Designing an Antibody Fv Against a Heavy-Metal-Associated Domain

The target, a heavy-metal-associated domain-containing protein from Cyanophyceae: MMNILQITVDGMSCRGCASKVEAIALDISGVIDCVVNFDKKHAVVRYNAETTTVERIQQTLQTAGYGVQLMVDA

The starting antibody Fv: VH: EVQLQQSGVELVRAGSSVKMSCKASGYTFTNYDMNWVKQRPGQGLEWIGYNDLILDETTYNEKFKGKTTLTVDKSSNTAYMQLRSLTSEDSAVYFCARELRRGDYYQLDYWGQGTTLTVSS VL: DIQMTQIPSSLSASLGDRVSISCRASQDISSFVNWYQQKPDGTIKLLIYFASKLHSGVPSRFSGSGSGTDYSLTISNLEQEDIATYFCQQNRLTPLTFGGGTKLEIK

Modelled complex:
Amino acid sequence: MMNILQITVDGMSCRGCASKVEAIALDISGVIDCVVNFDKKHAVVRYNAETTTVERIQQTLQTAGYGVQLMVDA
Amino acid sequence: EVQLQQSGVELVRAGSSVKMSCKASGYTFTNYDMNWVKQRPGQGLEWIGYNDLILDETTYNEKFKGKTTLTVDKSSNTAYMQLRSLTSEDSAVYFCARELRRGDYYQLDYWGQGTTLTVSS
Amino acid sequence: DIQMTQIPSSLSASLGDRVSISCRASQDISSFVNWYQQKPDGTIKLLIYFASKLHSGVPSRFSGSGSGTDYSLTISNLEQEDIATYFCQQNRLTPLTFGGGTKLEIK
């Protein structure tokens, strides 16, 4: 089952750092795609919900030093 | 072959609006950002803003907010820039330029030929 | 905003010469600098990205260097086709900003 996660990402100090966030997310087993816009601090992650979770994705990025906030209220 | 074909020369009256186009070919239009750059005669280059075609977001240089509107038509692979409330300060050559996000690097790797705008009073 | 100061504003040199163009940023840009060439007919092409990486199809006589706030473009063995205006551009942060340009002429 393929899900879409939308998050706000803080801690990117430059436009090129967006690619680093994308690479970290893609390295998580079950993440299919990650696209980041630096200027909007907006990331969209497509993932397999049977292989990984929102919490694992968020934890991995936070461990790498990025602030992560979910854009969905539920 | 990557090409950005811009619309032709514009001669317009002060106070009016103009909309110019940049038609892309030779690549997957939605995989890249589209930027716009202003060059006044004998002067340097000034960045206007860009459309993120992957996330459908638009970012403006604050100096051009309110002056410009950047839009895209994905079905025709065309980007548009509208300038409003034209003054002589808007007389310039305007370029579209594709932004490559290859690995860790951003670069304006292909440019249109430019559209010359002349604003008459 | 990051200001880019480019010197000289114009440069006259002979065929076969080696010339350098300097670009200084108002703050650290961590090698996020590109160099562009604008030919007399107005067309613009990318030469160098990430301070020193050569764009595909660009002759090896073009090279870039620098770090921190100070960067340069060097053209070795100057040729007639190198008559152009050259611009540096930082892409670390928006707004993207360009140097004022260097007009190169062959005497």
């Amino acid at each position: 089952m393929m899900n879409i996660l939308q998050i706000t990402v803080d801690g990117m100090s430059c436009r090129g750092c967006a690619s680093k966030v994308e690479a970290i997310a893609l390295d998580i087993s079950g993440v299919i795609d990650c696209v980041v816009n630096f200027d909007k601090k907006h990331a969209v992650v497509r993932y397999n919900a049977e292989t990984t979770t929102v919490e694992r994705i968020q934890q991995t990025l936070q461990t790498a030093g990025y602030g992560v906030q979910l854009m969905v209220d539920a | 072959e990557v090409q950005l074909q811009q619309s032709g020369v514009e001669l317009v009256r002060a106070g009016s609006s103009v909309k110019m186009s940049c038609k892309a070919s030779g690549y997957t239009f939605t995989n890249y950002d589209m930027n716009w750059v202003k060059q006044r005669p004998g002067q340097g280059l000034e960045w206007i803003g860009y459309n993120d075609l992957i996330l459908d977001e638009t970012t403006y240089n604050e100096k051009f907010k309110g002056k410009t509107t950047l839009t895209v038509d994905k079905s025709s692979n065309t980007a548009y820039m509208q300038l409003r409330s034209l003054t002589s300060e808007d007389s310039a050559v305007y370029f579209c330029a594709r932004e490559l996000r290859r690995g860790d690097y951003y670069q304006l790797d292909y440019w249109g030929q430019g559209t010359t705008l002349t604003v008459s009073s | 905003d990051i200001q880019m100061t480019q010197i000289p504003s114009s440069l006259s040199a002979s065929l076969g010469d080696r010339v350098s163009i300097s670009c200084r940023a108002s703050q650290d840009i961590s090698s996020f600098v590109n160099w562009y060439q604008q030919k007399p007919d107005g067309t613009i092409k990318l030469l160098i990205y990430f301070a020193s990486k050569l764009h595909s199809g660009v002759p090896s006589r073009f090279s870039g260097s620098g770090s921190g706030t100070d960067y340069s473009l060097t053209i070795s063995n100057l040729e007639q086709e190198d008559i152009a205006t050259y611009f540096c551009q930082q892409n670390r942060l928006t707004p993207l900003t360009f140097g004022g340009g260097t007009k190169l002429e062959i005497k």

The site spans loop residues S13 and C14, helical residues R15 to K20 and F38 to K40, and strand residues V35 to N37, H42 and V44. Target residues have no prefix. Antibody residues carry H: or L: for the heavy or light chain and are numbered sequentially along each. Initially, CDR-H2 lies against the strands and around D39, while CDR-H3 and the light chain surround R15.

Every structure and outcome here comes from computation, and none from measurement. Each mutant is made from, and compared with, the best design so far, called the baseline.

Problem. What happens when H:L55→F in CDR-H2 is combined with L:L93→Y in CDR-L3?

Solution. The mutant is far inferior by the score. The leucines originally rest against V35, N37 and V44 (H:L55) and F38 (L:L93). With aromatic rings in their place, no reliable complex is predicted. Crowding is plausible, but this pair cannot show which ring is responsible.

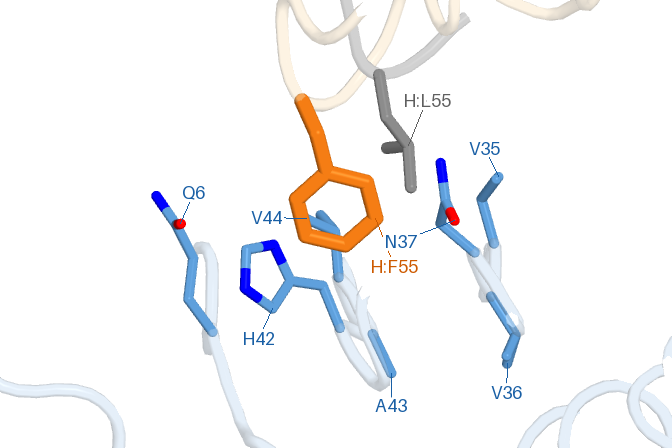
H:L55→F near V35, N37 and V44, with the old side chain gray, the new one orange and target residues blue. Here and below, any dashes link polar atoms that lie close in one sampled model; the text follows the consensus of the predictions, so the two can differ.

Problem. What does H:Q107→S in CDR-H3 do?

Solution. It is predicted to be helpful and joins the baseline. Neither side chain keeps a steady hold on the target, so contacts do not explain the gain. The smaller serine may suit the loop's shape.

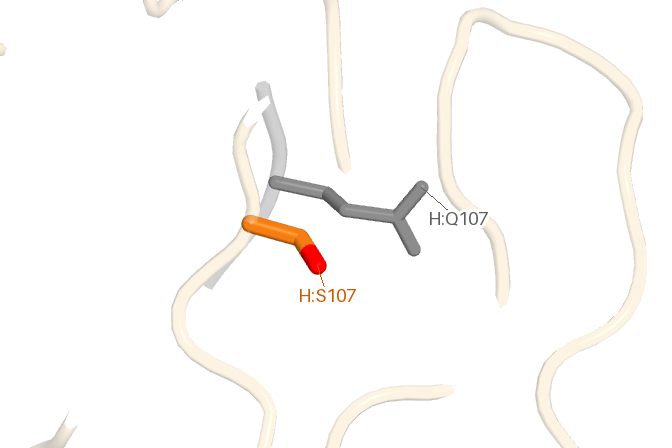
H:Q107→S, with no target residue near enough to draw.

Problem. How do L:N91→P and L:L96→I fare together in CDR-L3?

Solution. They are expected to hurt. Position L:91 goes from grazing R15 to a backbone hydrogen bond with it, but isoleucine hardly reaches the arginine that L:L96 leans on. L:T94 also slips from R15, and L:F32 from C14. New contacts, including a salt bridge from H:R101 to E22, apparently do not compensate.

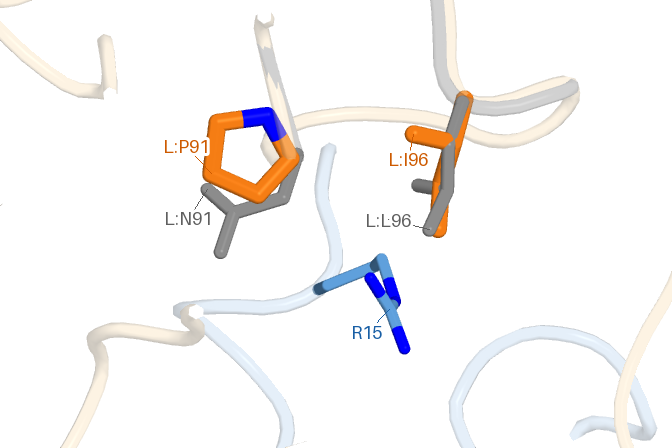
L:N91→P and L:L96→I beside R15.

Problem. What follows from pairing H:E57→R in CDR-H2 with L:L96→A?

Solution. This mutant is far less likely to bind, by the model, and has no dependable placement. H:E57 lies against K40 and hydrogen-bonds to H42, so arginine would bring positive charge near a lysine. Alanine would remove most of the leucine's support for R15. Either could be the cause.

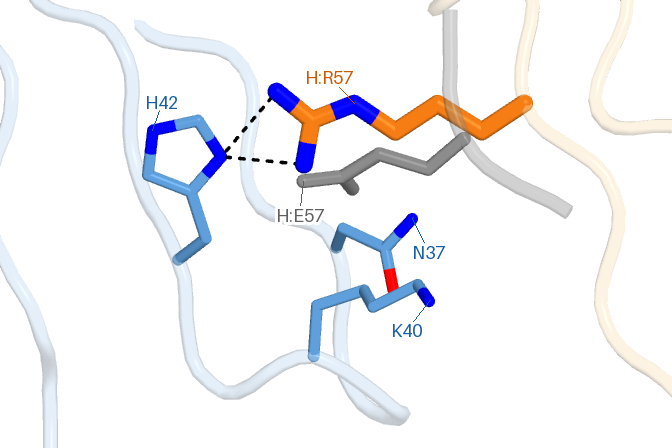
H:E57→R near N37, K40 and H42.

Problem. How does H:E99→Y in CDR-H3 perform alongside L:L93→W?

Solution. The pair is predicted to be very harmful, and the model finds no convincing complex. Tyrosine cannot reproduce the salt bridge from H:E99 to R15, and tryptophan may be too large beside F38. Their effects cannot be separated.

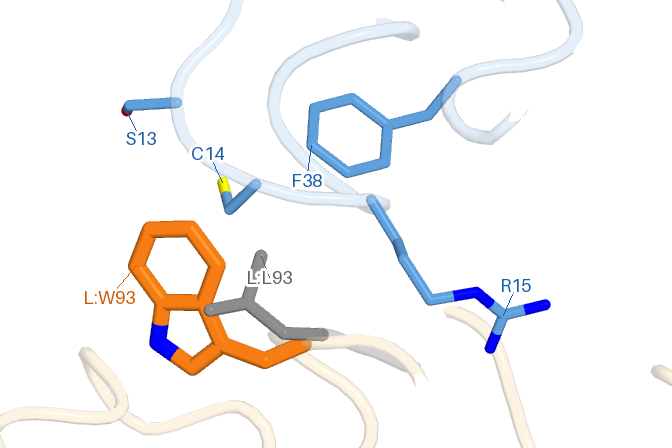
L:L93→W near C14, R15 and F38, with the mutant laid onto the earlier design's pose.

Problem. What is the effect of H:Y106→K in CDR-H3 with L:F32→L in CDR-L1?

Solution. The mutant is inferior by the score. Lysine still touches R15 but loses the tyrosine's hydrogen bond to its backbone and brings a like charge. Leucine keeps the phenylalanine's contact with C14 but gives up G16. These losses seem to outweigh gains elsewhere, including a hydrogen bond from L:N91 to R15.

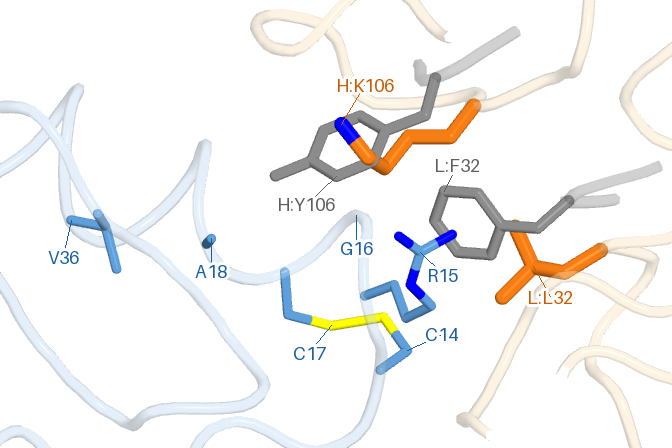
H:Y106→K and L:F32→L around C14, R15 and G16.

Problem. What comes of H:L55→V together with H:R102→M in CDR-H3?

Solution. They are expected to hurt greatly. Valine keeps the leucine's partners and adds H42, but methionine forfeits the arginine's salt bridge to D33, and H:T58 loses its backbone hydrogen bond to K40. These lost polar links may matter more than the salt bridge H:R101 gains with E22, though neither change is tested alone.

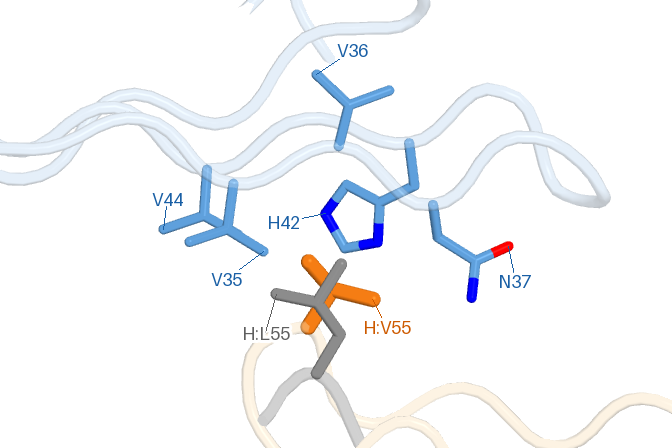
H:L55→V among V35, N37, H42 and V44.

Problem. How does CDR-H2 respond to H:I54→S and H:T58→A?

Solution. The mutant is far inferior by the score. Isoleucine covers the nonpolar V35, which the small, polar serine only brushes. Alanine preserves the bond to K40, which comes from the backbone. Uncovering V35 is thus the likelier cause, though H:Y106 also loses its hydrogen bond to R15.

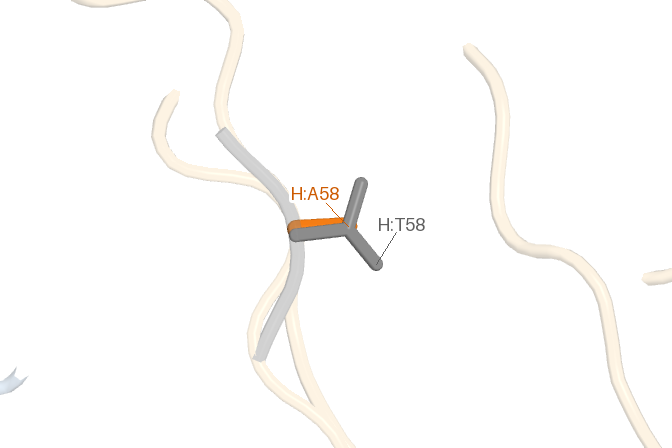
H:T58→A, with no target residue close enough to show.

Problem. What does L:L96→F do on its own?

Solution. It makes the Fv far less likely to bind, by the model. Leucine sits against R15, whereas phenylalanine yields no trustworthy arrangement. Together with the isoleucine and alanine mutants, this suggests a space that fits leucine's particular size and shape.

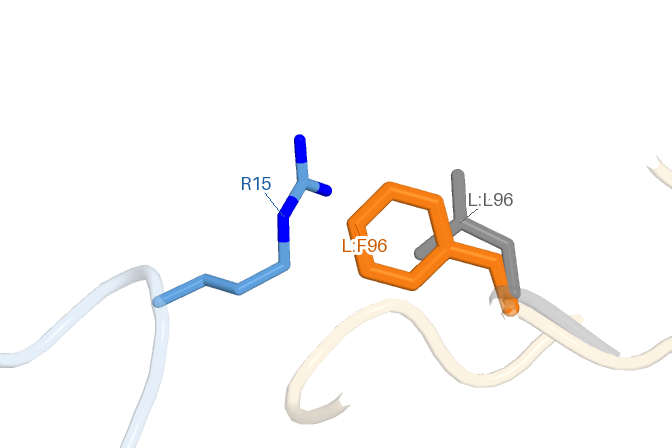
L:L96→F beside R15, with the mutant laid onto the earlier design's pose.

Problem. What results from H:E57→L with L:R92→K in CDR-L3?

Solution. The mutant is superior by the score, and both changes enter the baseline. Leucine gives up the hydrogen bond to H42 but lies against N37, K40 and H42, suggesting that nonpolar surface serves well here. Lysine retains the arginine's contact with C14 and backbone bond to R15. H:Y50 also settles against D39, and H:D104 and H:Y106 against G16. Neither change can take sole credit.

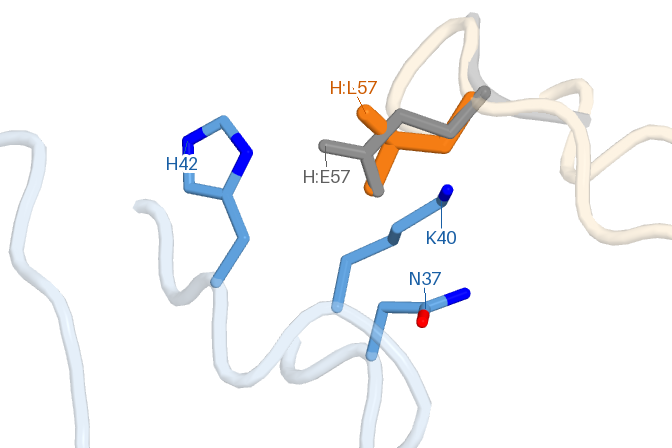
H:E57→L beside N37, K40 and H42.

Problem. How does H:Y50→E in CDR-H2 fare?

Solution. It is predicted to be very harmful. Tyrosine hydrogen-bonds to N37 and D39 and rests against the latter. Glutamate trades this for a salt bridge to R15 while placing negative charge near D39, and H:Y106 loses its bond to the R15 backbone. Repulsion and lost hydrogen bonds probably outweigh the new bridge.

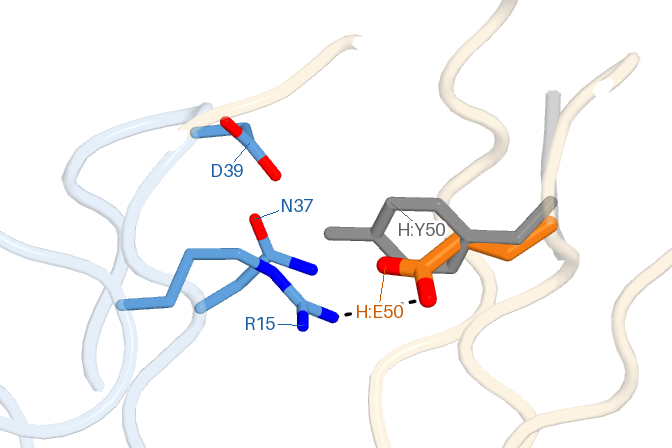
H:Y50→E among R15, N37 and D39.

Problem. What about L:T94→N in CDR-L3?

Solution. This change is expected to hurt badly. Threonine nestles against R15 and D39 and hydrogen-bonds to D39. Asparagine hydrogen-bonds to both, and H:G103 gains a backbone bond to S19, but H:Y106 loses its bond to R15. The larger amide may disturb the arginine's surroundings.

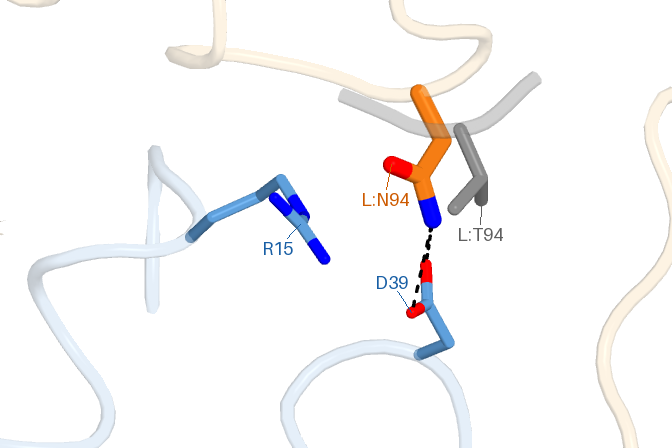
L:T94→N beside R15 and D39.

Problem. What happens with L:V33→L in CDR-L1 and L:T94→S?

Solution. The pair is predicted to be harmless but no better, so the baseline stays. Position L:33 has no steady target contact either way. Serine sheds the threonine's close packing but keeps the hydrogen bond to D39. That packing appears dispensable, so asparagine's trouble more likely lies in its size or geometry.

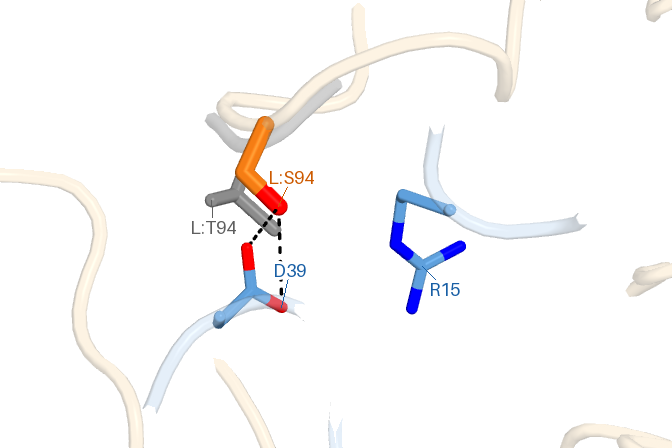
L:T94→S beside R15 and D39.

Problem. What if L:T94→S is paired with H:D104→L in CDR-H3?

Solution. The mutant is more likely to bind, by the model, and becomes the baseline. Serine again keeps only the bond to D39. Leucine touches G16 as aspartate does and adds a backbone hydrogen bond to S19. An uncharged side chain may settle more easily against this helix. The previous mutant hints that leucine drives the gain, but it is never tested alone.

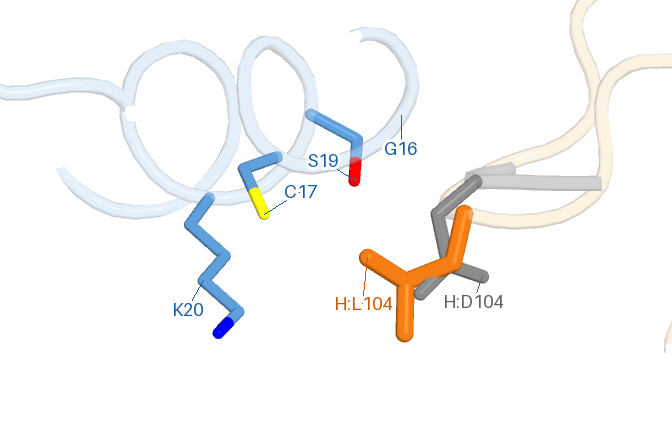
H:D104→L near G16, C17, S19 and K20.

Problem. What does H:L55→F do by itself?

Solution. It leaves the design far inferior by the score. Phenylalanine keeps the leucine's contacts with V35, V36, N37 and V44 and reaches H42, but H:L57 loses H42, and H:Y106 swaps its hydrogen bond from the R15 backbone to S19. The ring seems to displace its neighbors. It could account for the first mutant's result, leaving L:L93→Y unresolved.

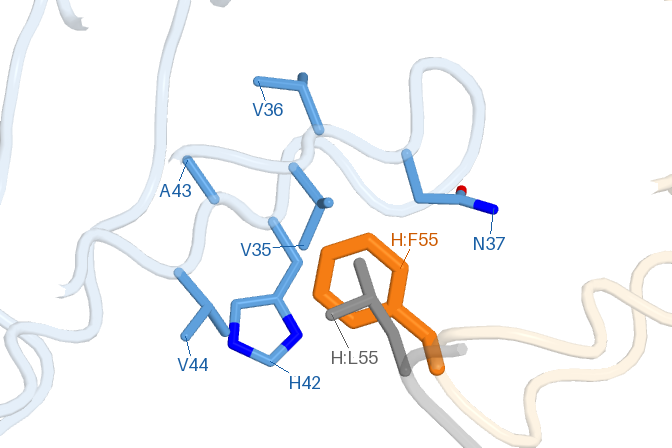
H:L55→F among V35, V36, N37, H42 and V44.

The best design carries H:E57→L, H:D104→L, H:Q107→S, L:R92→K and L:T94→S. It is far superior to the start by the score, and its interface is predicted with confidence.

Its sequence: VH: EVQLQQSGVELVRAGSSVKMSCKASGYTFTNYDMNWVKQRPGQGLEWIGYNDLILDLTTYNEKFKGKTTLTVDKSSNTAYMQLRSLTSEDSAVYFCARELRRGLYYSLDYWGQGTTLTVSS VL: DIQMTQIPSSLSASLGDRVSISCRASQDISSFVNWYQQKPDGTIKLLIYFASKLHSGVPSRFSGSGSGTDYSLTISNLEQEDIATYFCQQNKLSPLTFGGGTKLEIK

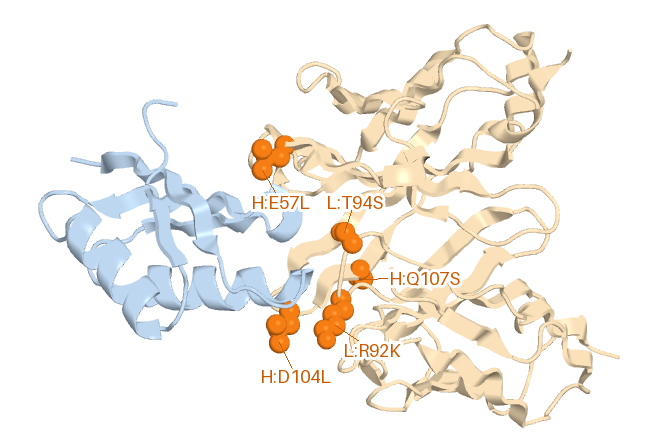
The final complex, with the target pale blue, the Fv pale orange and side chains that differ from the start as orange spheres.

Against this target, the predictions favor aliphatic side chains over the strands: H:I54 on V35, H:L55 reaching V44, and H:L57 beside K40 and H42. N37 and D39 take hydrogen bonds from H:Y50, assisted by H:D52 at N37 and a serine or threonine at L:94 for D39. Around R15, the favored design has an acid at H:99, leucine at L:96 and tyrosine at H:106, whose bond to the target backbone vanishes in several inferior mutants. It also places leucine at H:104 beside G16 and a small serine at H:107.

The clearest things to avoid are phenylalanine at H:55 or L:96, glutamate at H:50 near D39, and asparagine at L:94. Paired changes also caution against uncovering V35, removing the salt bridges of H:E99 and H:R102, or adding positive charge near K40 or R15. An added contact is not predicted to help when it costs the existing fit.